# Substitutions in an antibody Fv against MepB

Our target is the metallopeptidase MepB, from Actinomycetes.

Target sequence: MRFRSFEQYAAAKDLNCHVAPEEQNSDYQSGIVEISEATWHIRTARTTPTKKGAFVAFWTRNDAGETVPFSPHNVRGGLLVFVEQDEHRGVFTFTAPHLERLGITSGSAAGKRGFRVYPSWCTGLNPQAAATQRAQAPAFSFY

Starting Fv, numbered sequentially along each chain: VH: QVQLVQSGAEVKKPGASVKVSCKASGYNFDLYELHWVRQAPGQGLEWMGYISISSGSAKYNEKFRGKATMTSDTSASTAYMELSSLRSDDTAVYYCARFDLNVFISDYWGQGTTVTVSS VL: DIVMTQSPSTLSASVGDRVTITCKASQDDDALEAWYQQKPGKAPKLLISDASNLESGVPSRFSGSGSGTEFTLTISSLQPDDFATYFCQQIDSTRWTFGQGTKLEIK

Backbone model:
């Protein structure tokens, strides 16, 4: 299934949504979906067994064809990041303003082409990772 | 099959310049970044920067700003790195490497180009 | 700037030995970690991506692990083909940083 995480989430939330595939970041179940009149990017983060949290690529191409972070102008409503680790399933619903506060979209910060997410079930984090987890927490929920 | 084939060894005098080429085959050249890495004799690997093939835009490690110039010719599926004002400590093997931004790995490397700077 | 400190710089071992090479990053950020093998006169070859993912065609005696800022490469039973120089790498959004290398020599 191309959008397995979103489809599980949509079933759990009783949503009837169509996902438009996104060409870039294809290993992350990348797509664009409309939910309740808002348009979202979707990604499923990759888990590494030896490093806490999960990694996700989130970049686009500018008019010159250069690979760049998203900006407030093209991030739409925001980004859904799905994480599945063992028996846990969670989603980060990052709104556009939240992505900017996290420094992920280009604006006051340079932005990032990839970043790590820390679901609430990640424990034993070093201080930097723990601070990131707290900053991400308002977006997090189980599904 | 993905290949990166670099130009041959160069011997230069101090103050000269050299242009190393990296010809790509077996993949869609425009869809990847191409990074340059140097290795001085008996030393480790040192990242120099990269070029976005689709835009022609390059980003440099600050150490090499003004020293290295990275360009590409998409019609020839070839990237170039030019080193200017060569010094003896620019003697090294120079590698090109493909970078996959979907998984953030550098899976294919050129064979290396030895540049020797001596008087 | 991120600094990658690799230890040991030289390691002498015999065929059949288990060896461990350690790499320590100066900061723990969003980066991914990789390991390379390099033989004399050859380009580096990717062995491990994302700290622990074994690349296709790499023997299973190679393994990687990591915790926080510290990452290891383990070869469980050395073979003659494994005597080479090994490099760790950290890849962030735009930068690559390499460790200084570990030369694995036959004892």
């Amino acid at each position: 299934m191309r959008f397995r995480s979103f489809e599980q989430y949509a079933a759990a939330k009783d949503l009837n949504c169509h996902v438009a595939p996104e060409e870039q970041n294809s290993d992350y179940q990348s797509g664009i979906v409309e939910i309740s009149e808002a348009t979202w990017h979707i990604r499923t983060a990759r888990t590494t067994p030896t490093k806490k949290g999960a990694f996700v690529a989130f970049w686009t191409r500018n008019d010159a064809g250069e690979t760049v972070p998203f900006s407030p102008h093209n991030v739409r409503g925001g980004l859904l990041v799905f994480v599945e680790q063992d028996e846990h399933r969670g989603v980060f619903t990052f709104t556009a303003p939240h992505l900017e506060r996290l420094g992920i979209t280009s604006g006051s910060a340079a932005g990032k082409r990839g970043f790590r997410v820390y679901p609430s079930w990640c424990t034993g984090l070093n201080p930097q990772a723990a601070a990131t987890q707290r900053a991400q927490a308002p977006a997090f929920s189980f599904y | 099959q993905v290949q990166l084939v670099q130009s041959g060894a160069e011997v230069k005098k101090p103050g000269a310049s050299v242009k190393v080429s990296c010809k790509a085959s077996g993949y869609n050249f425009d869809l990847y970044e191409l990074h340059w890495v140097r290795q001085a004799p008996g030393q480790g690997l040192e990242w120099m920067g990269y070029i976005s093939i689709s835009s022609g835009s390059a980003k440099y490690n600050e150490k090499f700003r003004g020293k290295a110039t990275m360009t590409s010719d998409t019609s020839a599926s070839t990237a170039y790195m030019e080193l200017s004002s060569l010094r003896s400590d620019d003697t090294a093997v120079y590698y090109c490497a493909r970078f996959d931004l979907n998984v953030f790995i550098s899976d294919y490397w050129g064979q290396g180009t030895t540049v020797t700077v001596s008087s | 700037d991120i600094v990658m400190t690799q230890s040991p710089s030289t390691l002498s071992a015999s065929v059949g030995d288990r060896v461990t090479i350690t790499c320590k990053a100066s900061q723990d950020d969003d980066a991914l970690e990789a390991w390379y093998q390099q033989k004399p006169g050859k380009a580096p070859k990717l062995l491990i991506s994302d700290a622990s993912n074994l690349e296709s065609g790499v023997p299973s005696r190679f393994s990687g692990s990591g915790s926080g800022t510290e990452f290891t490469l383990t070869i469980s039973s050395l073979q003659p083909d494994d005597f080479a120089t090994y490099f760790c790498q950290q890849i962030d959004s735009t930068r690559w940083t390499f460790g200084q290398g570990t030369k694995l020599e036959i004892k």

Nothing here is measured; every structure and every outcome is a prediction.

## The heavy-chain loops

We begin with heavy-chain E33→Q, at a glutamate that forms a salt bridge with target R113. So here's the deal with this mutant: it is predicted to bind far worse than its parent, the best design so far. The glutamine cannot be placed reliably, so we can only suspect the lost charge.

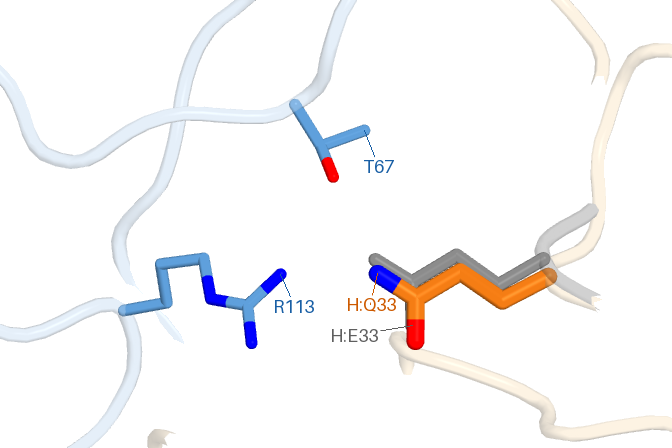
Heavy-chain E33→Q near target T67 and R113, with the old side chain gray, the new one orange and target residues blue. The close-ups each come from a single predicted structure, whose polar contacts are dashed; a bond that most other predictions lack is treated as absent in the text.

Next comes heavy-chain S52→D, where the serine only grazes target G65, E66 and T67. The predicted effect is that binding gets stronger, and this becomes the parent. The aspartate hydrogen-bonds to the backbone of target T67, which plausibly anchors CDR-H2.

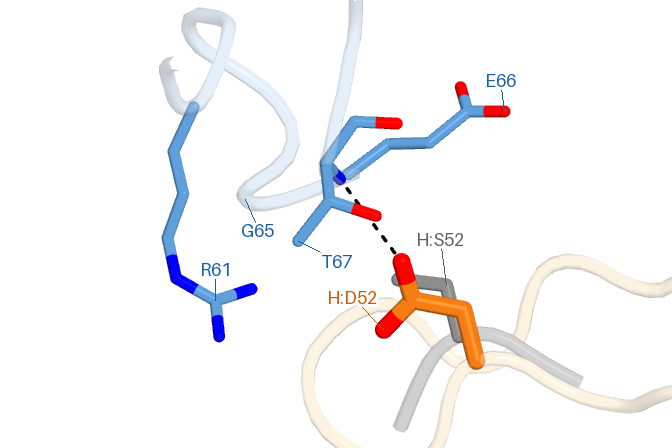
Heavy-chain S52→D with target R61, G65, E66 and T67.

Now take heavy-chain N102→F. The asparagine rests against target D27, and its backbone hydrogen-bonds to target Y28. Versus the parent, we expect a weaker binder. The backbone bond survives, but the ring lies against target Q24 and W59, and light-chain contacts rearrange. Perhaps its bulk shifts the whole Fv.

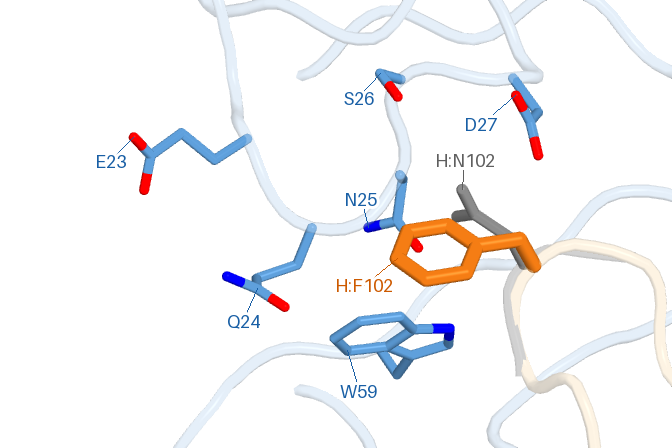
Heavy-chain N102→F with target E23 through D27 and W59.

## Around the target's basic residues

Light-chain D50→G removes an aspartate that touches target T48, T50 and K51 and pairs with target R116. Here's the deal: predicted binding is about the same, and the parent stays. Glycine makes little contact, but light-chain E33 picks up a salt bridge to target R116, which may compensate.

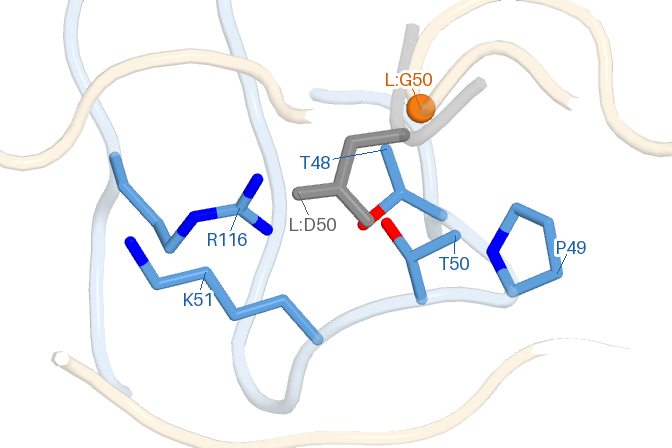
Light-chain D50→G with target T48 through K51 and R116.

We return to heavy-chain E33→Q, now alongside heavy-chain D52, with the glutamate still paired to target R113. The expected effect is weaker binding. Glutamine hydrogen-bonds to target T67, but a neutral contact seems a poor exchange for the salt bridge.

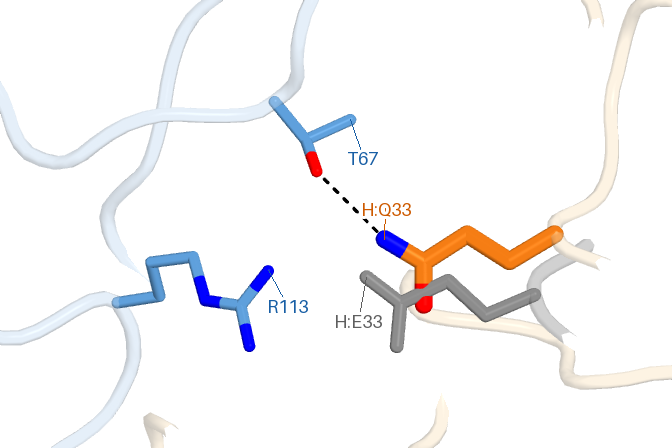
Heavy-chain E33→Q with target T67 and R113.

Consider heavy-chain N102→I + light-chain S49→I + light-chain S93→W. On the target, the asparagine contacts D27 and Y28, the first serine skims P49, and the second makes hydrogen bonds with R113. Against the parent, this is modelled as a far weaker binder. Heavy-chain I102 preserves the old contacts, light-chain I49 finds no lasting partner, and the tryptophan leans on target K112. Losing the bonds to target R113 is a plausible cause, though no substitution is isolated.

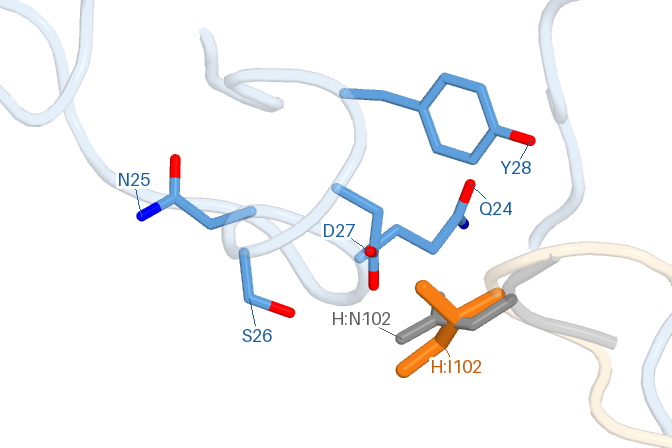
Heavy-chain N102→I with target Q24 through Y28.

## CDR-H2 and CDR-H3

Now for heavy-chain S54→K + S55→A + V103→D. The first serine hydrogen-bonds to target R61 and G65, the second sits against target G65 and E66, and the valine brushes target D27, Y28 and R46. So here's the deal: this mutant is predicted to bind better, and we carry all three forward.

Alanine keeps the packing, lysine lies along target R61, and aspartate gains a salt bridge and a backbone hydrogen bond to target R46. These contacts may outweigh having like charges near target R61 and D27, but we cannot divide the credit.

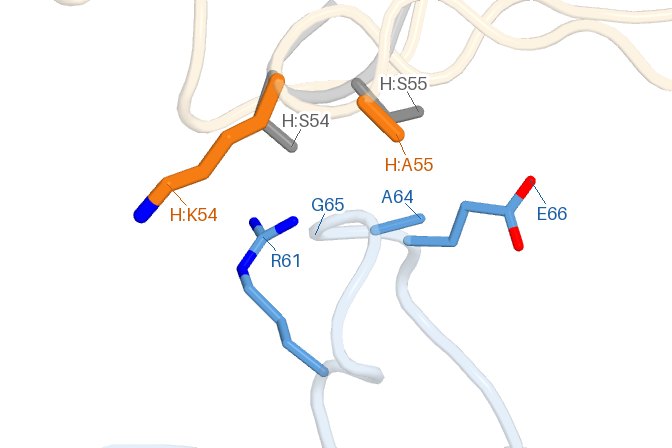
Heavy-chain S54→K + S55→A with target R61, A64, G65 and E66.

## The light-chain loops and their neighbours

Light-chain D29→I changes a CDR-L1 aspartate that hardly reaches target Q128. The computed effect is that binding gets much weaker. Isoleucine holds no stable contact, while light-chain D28 loses its hydrogen bond to target N126 and light-chain D30 its salt bridge to target K112. The aspartate may help position this acidic loop.

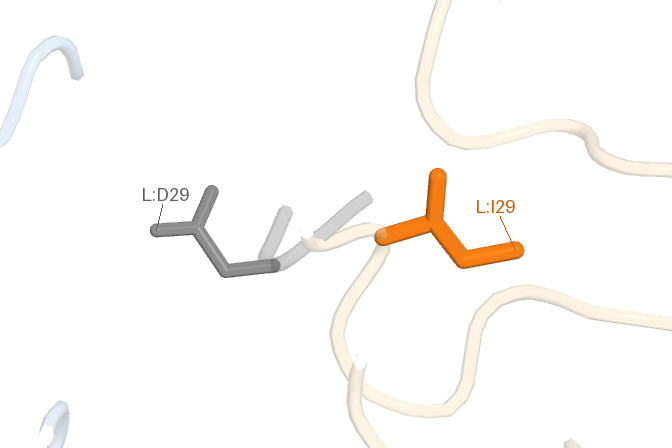
Light-chain D29→I, with the old binder overlaid on the new pose and no target residue near enough to draw.

Next is heavy-chain S57→G + heavy-chain F104→V + light-chain D50→T. On the target, the serine bonds to E66, the phenylalanine nestles against F55, W59 and R113, and the aspartate engages R46, T48, K51 and R116. Versus the parent, we predict a far weaker binder. Glycine scarcely meets target E66, valine retains only target F55, and threonine merely rests on target K51. Lost packing and lost polar bonds could both contribute.

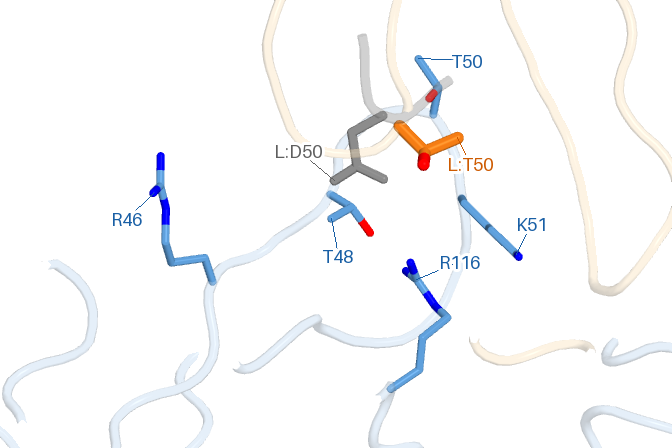
Light-chain D50→T with target R46, T48, T50, K51 and R116.

In CDR-L3, light-chain T94→F replaces a threonine lying against target R113. The story here is better predicted binding, so this becomes the parent. The ring keeps that contact and reaches target P69, probably burying more nonpolar surface between proline and arginine.

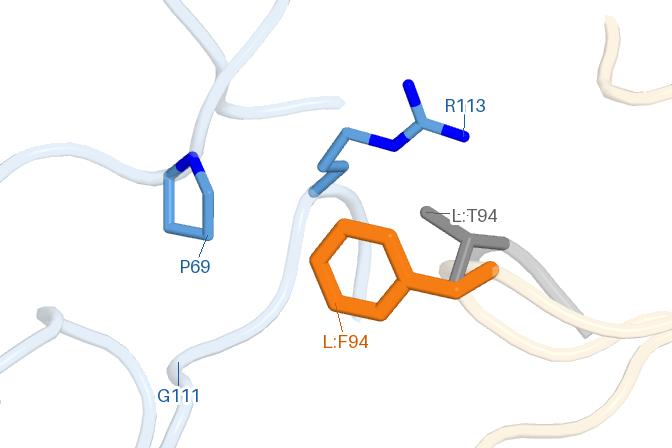
Light-chain T94→F with target P69, G111 and R113.

What about light-chain D50→E? The aspartate bridges to target R46, K51 and R116 and hydrogen-bonds to target T48. The expected effect is much weaker binding. Of those contacts, glutamate keeps only target R46. Since glycine is tolerated in an earlier parent, the trouble may be fitting a longer side chain, more than losing salt bridges alone.

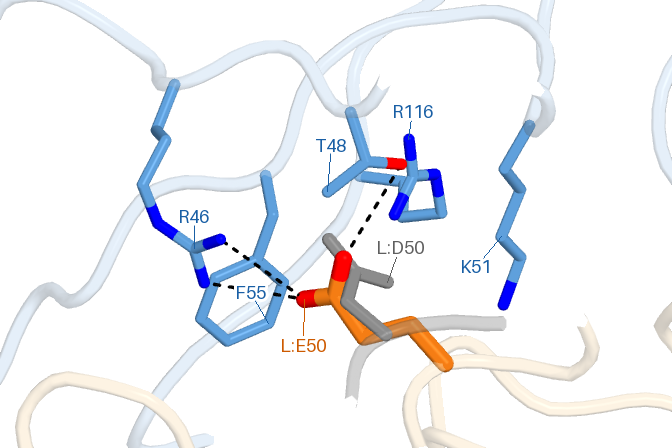
Light-chain D50→E with target R46, T48, K51, F55 and R116.

## The rim of the interface

Heavy-chain L31→I alters a CDR-H1 leucine that just brushes target R61. Beside the parent, this is modelled as an equally good binder, and we keep leucine. Isoleucine makes the same faint contact, so the change in branching probably matters little.

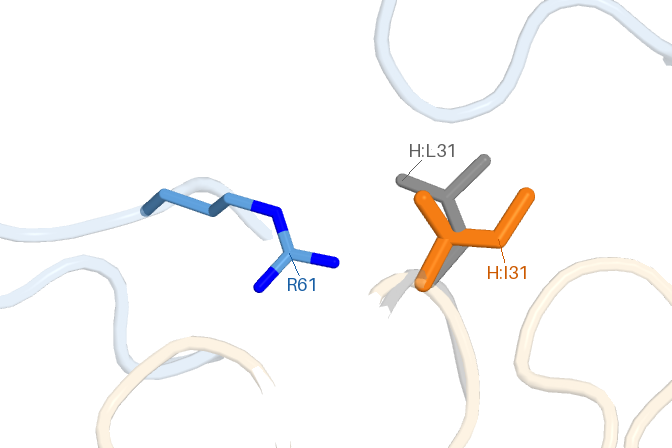
Heavy-chain L31→I with target R61.

Light-chain N53→Q lengthens a CDR-L2 residue that grazes target T48. Here's the deal with this one: it is predicted to bind worse. Glutamine finds no consistent partner, and light-chain D50 loses its bonds to target T48 and K51, suggesting an indirect cost within the loop.

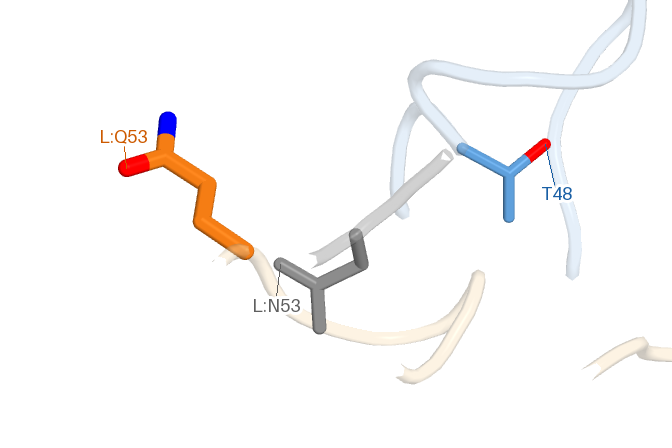
Light-chain N53→Q with target T48.

## Facing target R61 and R46

Heavy-chain D52→K reverses the charge of an aspartate that pairs with target R61, touches target E66 and hydrogen-bonds to target T67. The predicted effect is that binding gets far weaker. Lysine retains only the contact with target E66. Repulsion from target R61 likely adds to the cost of the missing bonds.

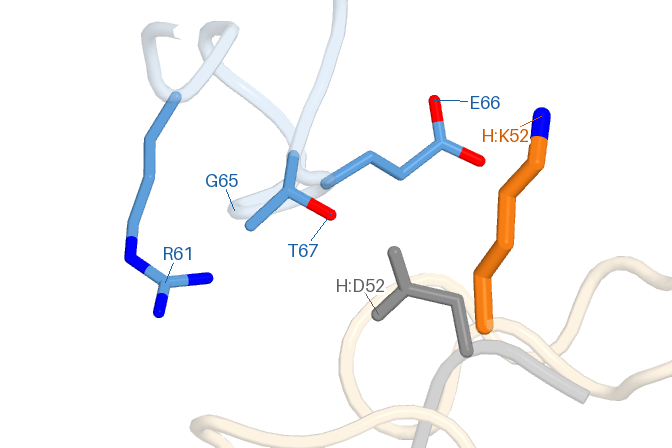
Heavy-chain D52→K with target R61, G65, E66 and T67.

Then we have heavy-chain N102→D + heavy-chain D103→V + light-chain F94→T. The old residues engage, respectively, target Y28, target R46, and target P69 with R113. Versus the parent, we expect a much weaker binder. The new aspartate keeps the backbone bond and adds one to target N25, but valine gives up the bonds to target R46 and threonine loses target P69. Those losses may contribute, as may placing another position's charge near target D27.

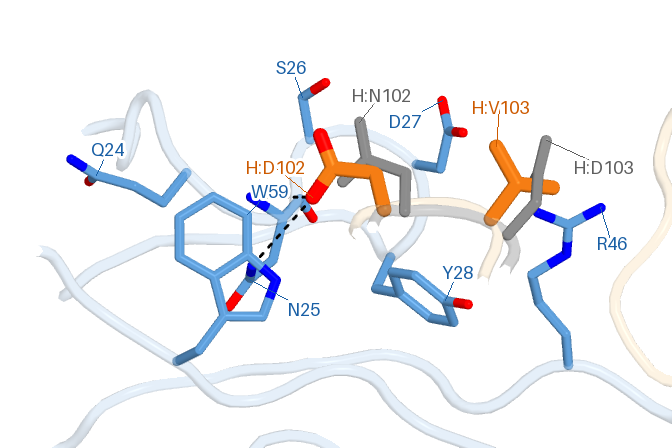
Heavy-chain N102→D + D103→V with target Q24 through Y28, R46 and W59.

Heavy-chain D103→A, on its own, removes a carboxylate paired with target R46 and close to target D27. So here's the deal: predicted binding is about the same, and the parent stays. Alanine keeps the backbone bond to target R46, and heavy-chain N102 gains contacts with target N25 and S26. These, with relief of repulsion, may offset the lost salt bridge.

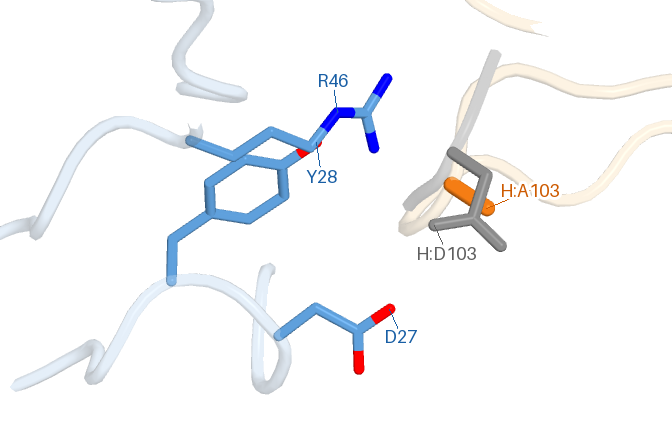
Heavy-chain D103→A with target D27, Y28 and R46.

## The whole interface

Our best design overall is: VH: QVQLVQSGAEVKKPGASVKVSCKASGYNFDLYELHWVRQAPGQGLEWMGYIDIKAGSAKYNEKFRGKATMTSDTSASTAYMELSSLRSDDTAVYYCARFDLNDFISDYWGQGTTVTVSS VL: DIVMTQSPSTLSASVGDRVTITCKASQDDDALEAWYQQKPGKAPKLLISDASNLESGVPSRFSGSGSGTEFTLTISSLQPDDFATYFCQQIDSFRWTFGQGTKLEIK

It carries heavy-chain S52→D + S54→K + S55→A + V103→D and light-chain T94→F. Its interface is modelled with confidence, and it is predicted to bind far better than the starting Fv.

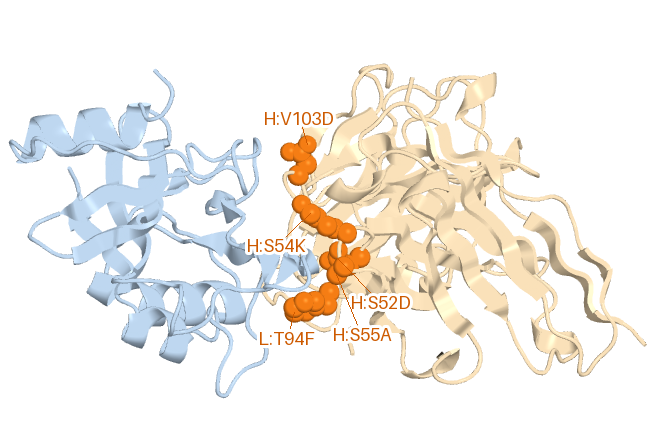
The final complex, with the target pale blue, the binder pale orange and side chains that differ from the start as orange spheres.

So what does MepB want? The predictions favor acids placed against its basic residues: heavy-chain E33 at target R113, heavy-chain D52 at target R61 and T67, and an acidic CDR-L1, where light-chain D29 and D30 both pair with target K112 in the final model. They also favor an aromatic ring at light-chain 94, against target P69 and R113.

Heavy-chain F104 on target F55 and light-chain S93 on target R113 look worth keeping, though each is changed only in combination. Heavy-chain 103 accepts aspartate or alanine, both preserving the backbone bond to target R46. Light-chain 50 suits aspartate, with glycine tolerated in an earlier parent.

On the heavy chain, the predictions argue against neutralizing 33, a positive charge at 52 and a bulky ring at 102. On the light chain, they argue against hydrophobic isoleucine at 29 and against lengthening 50 or 53, even by one methylene.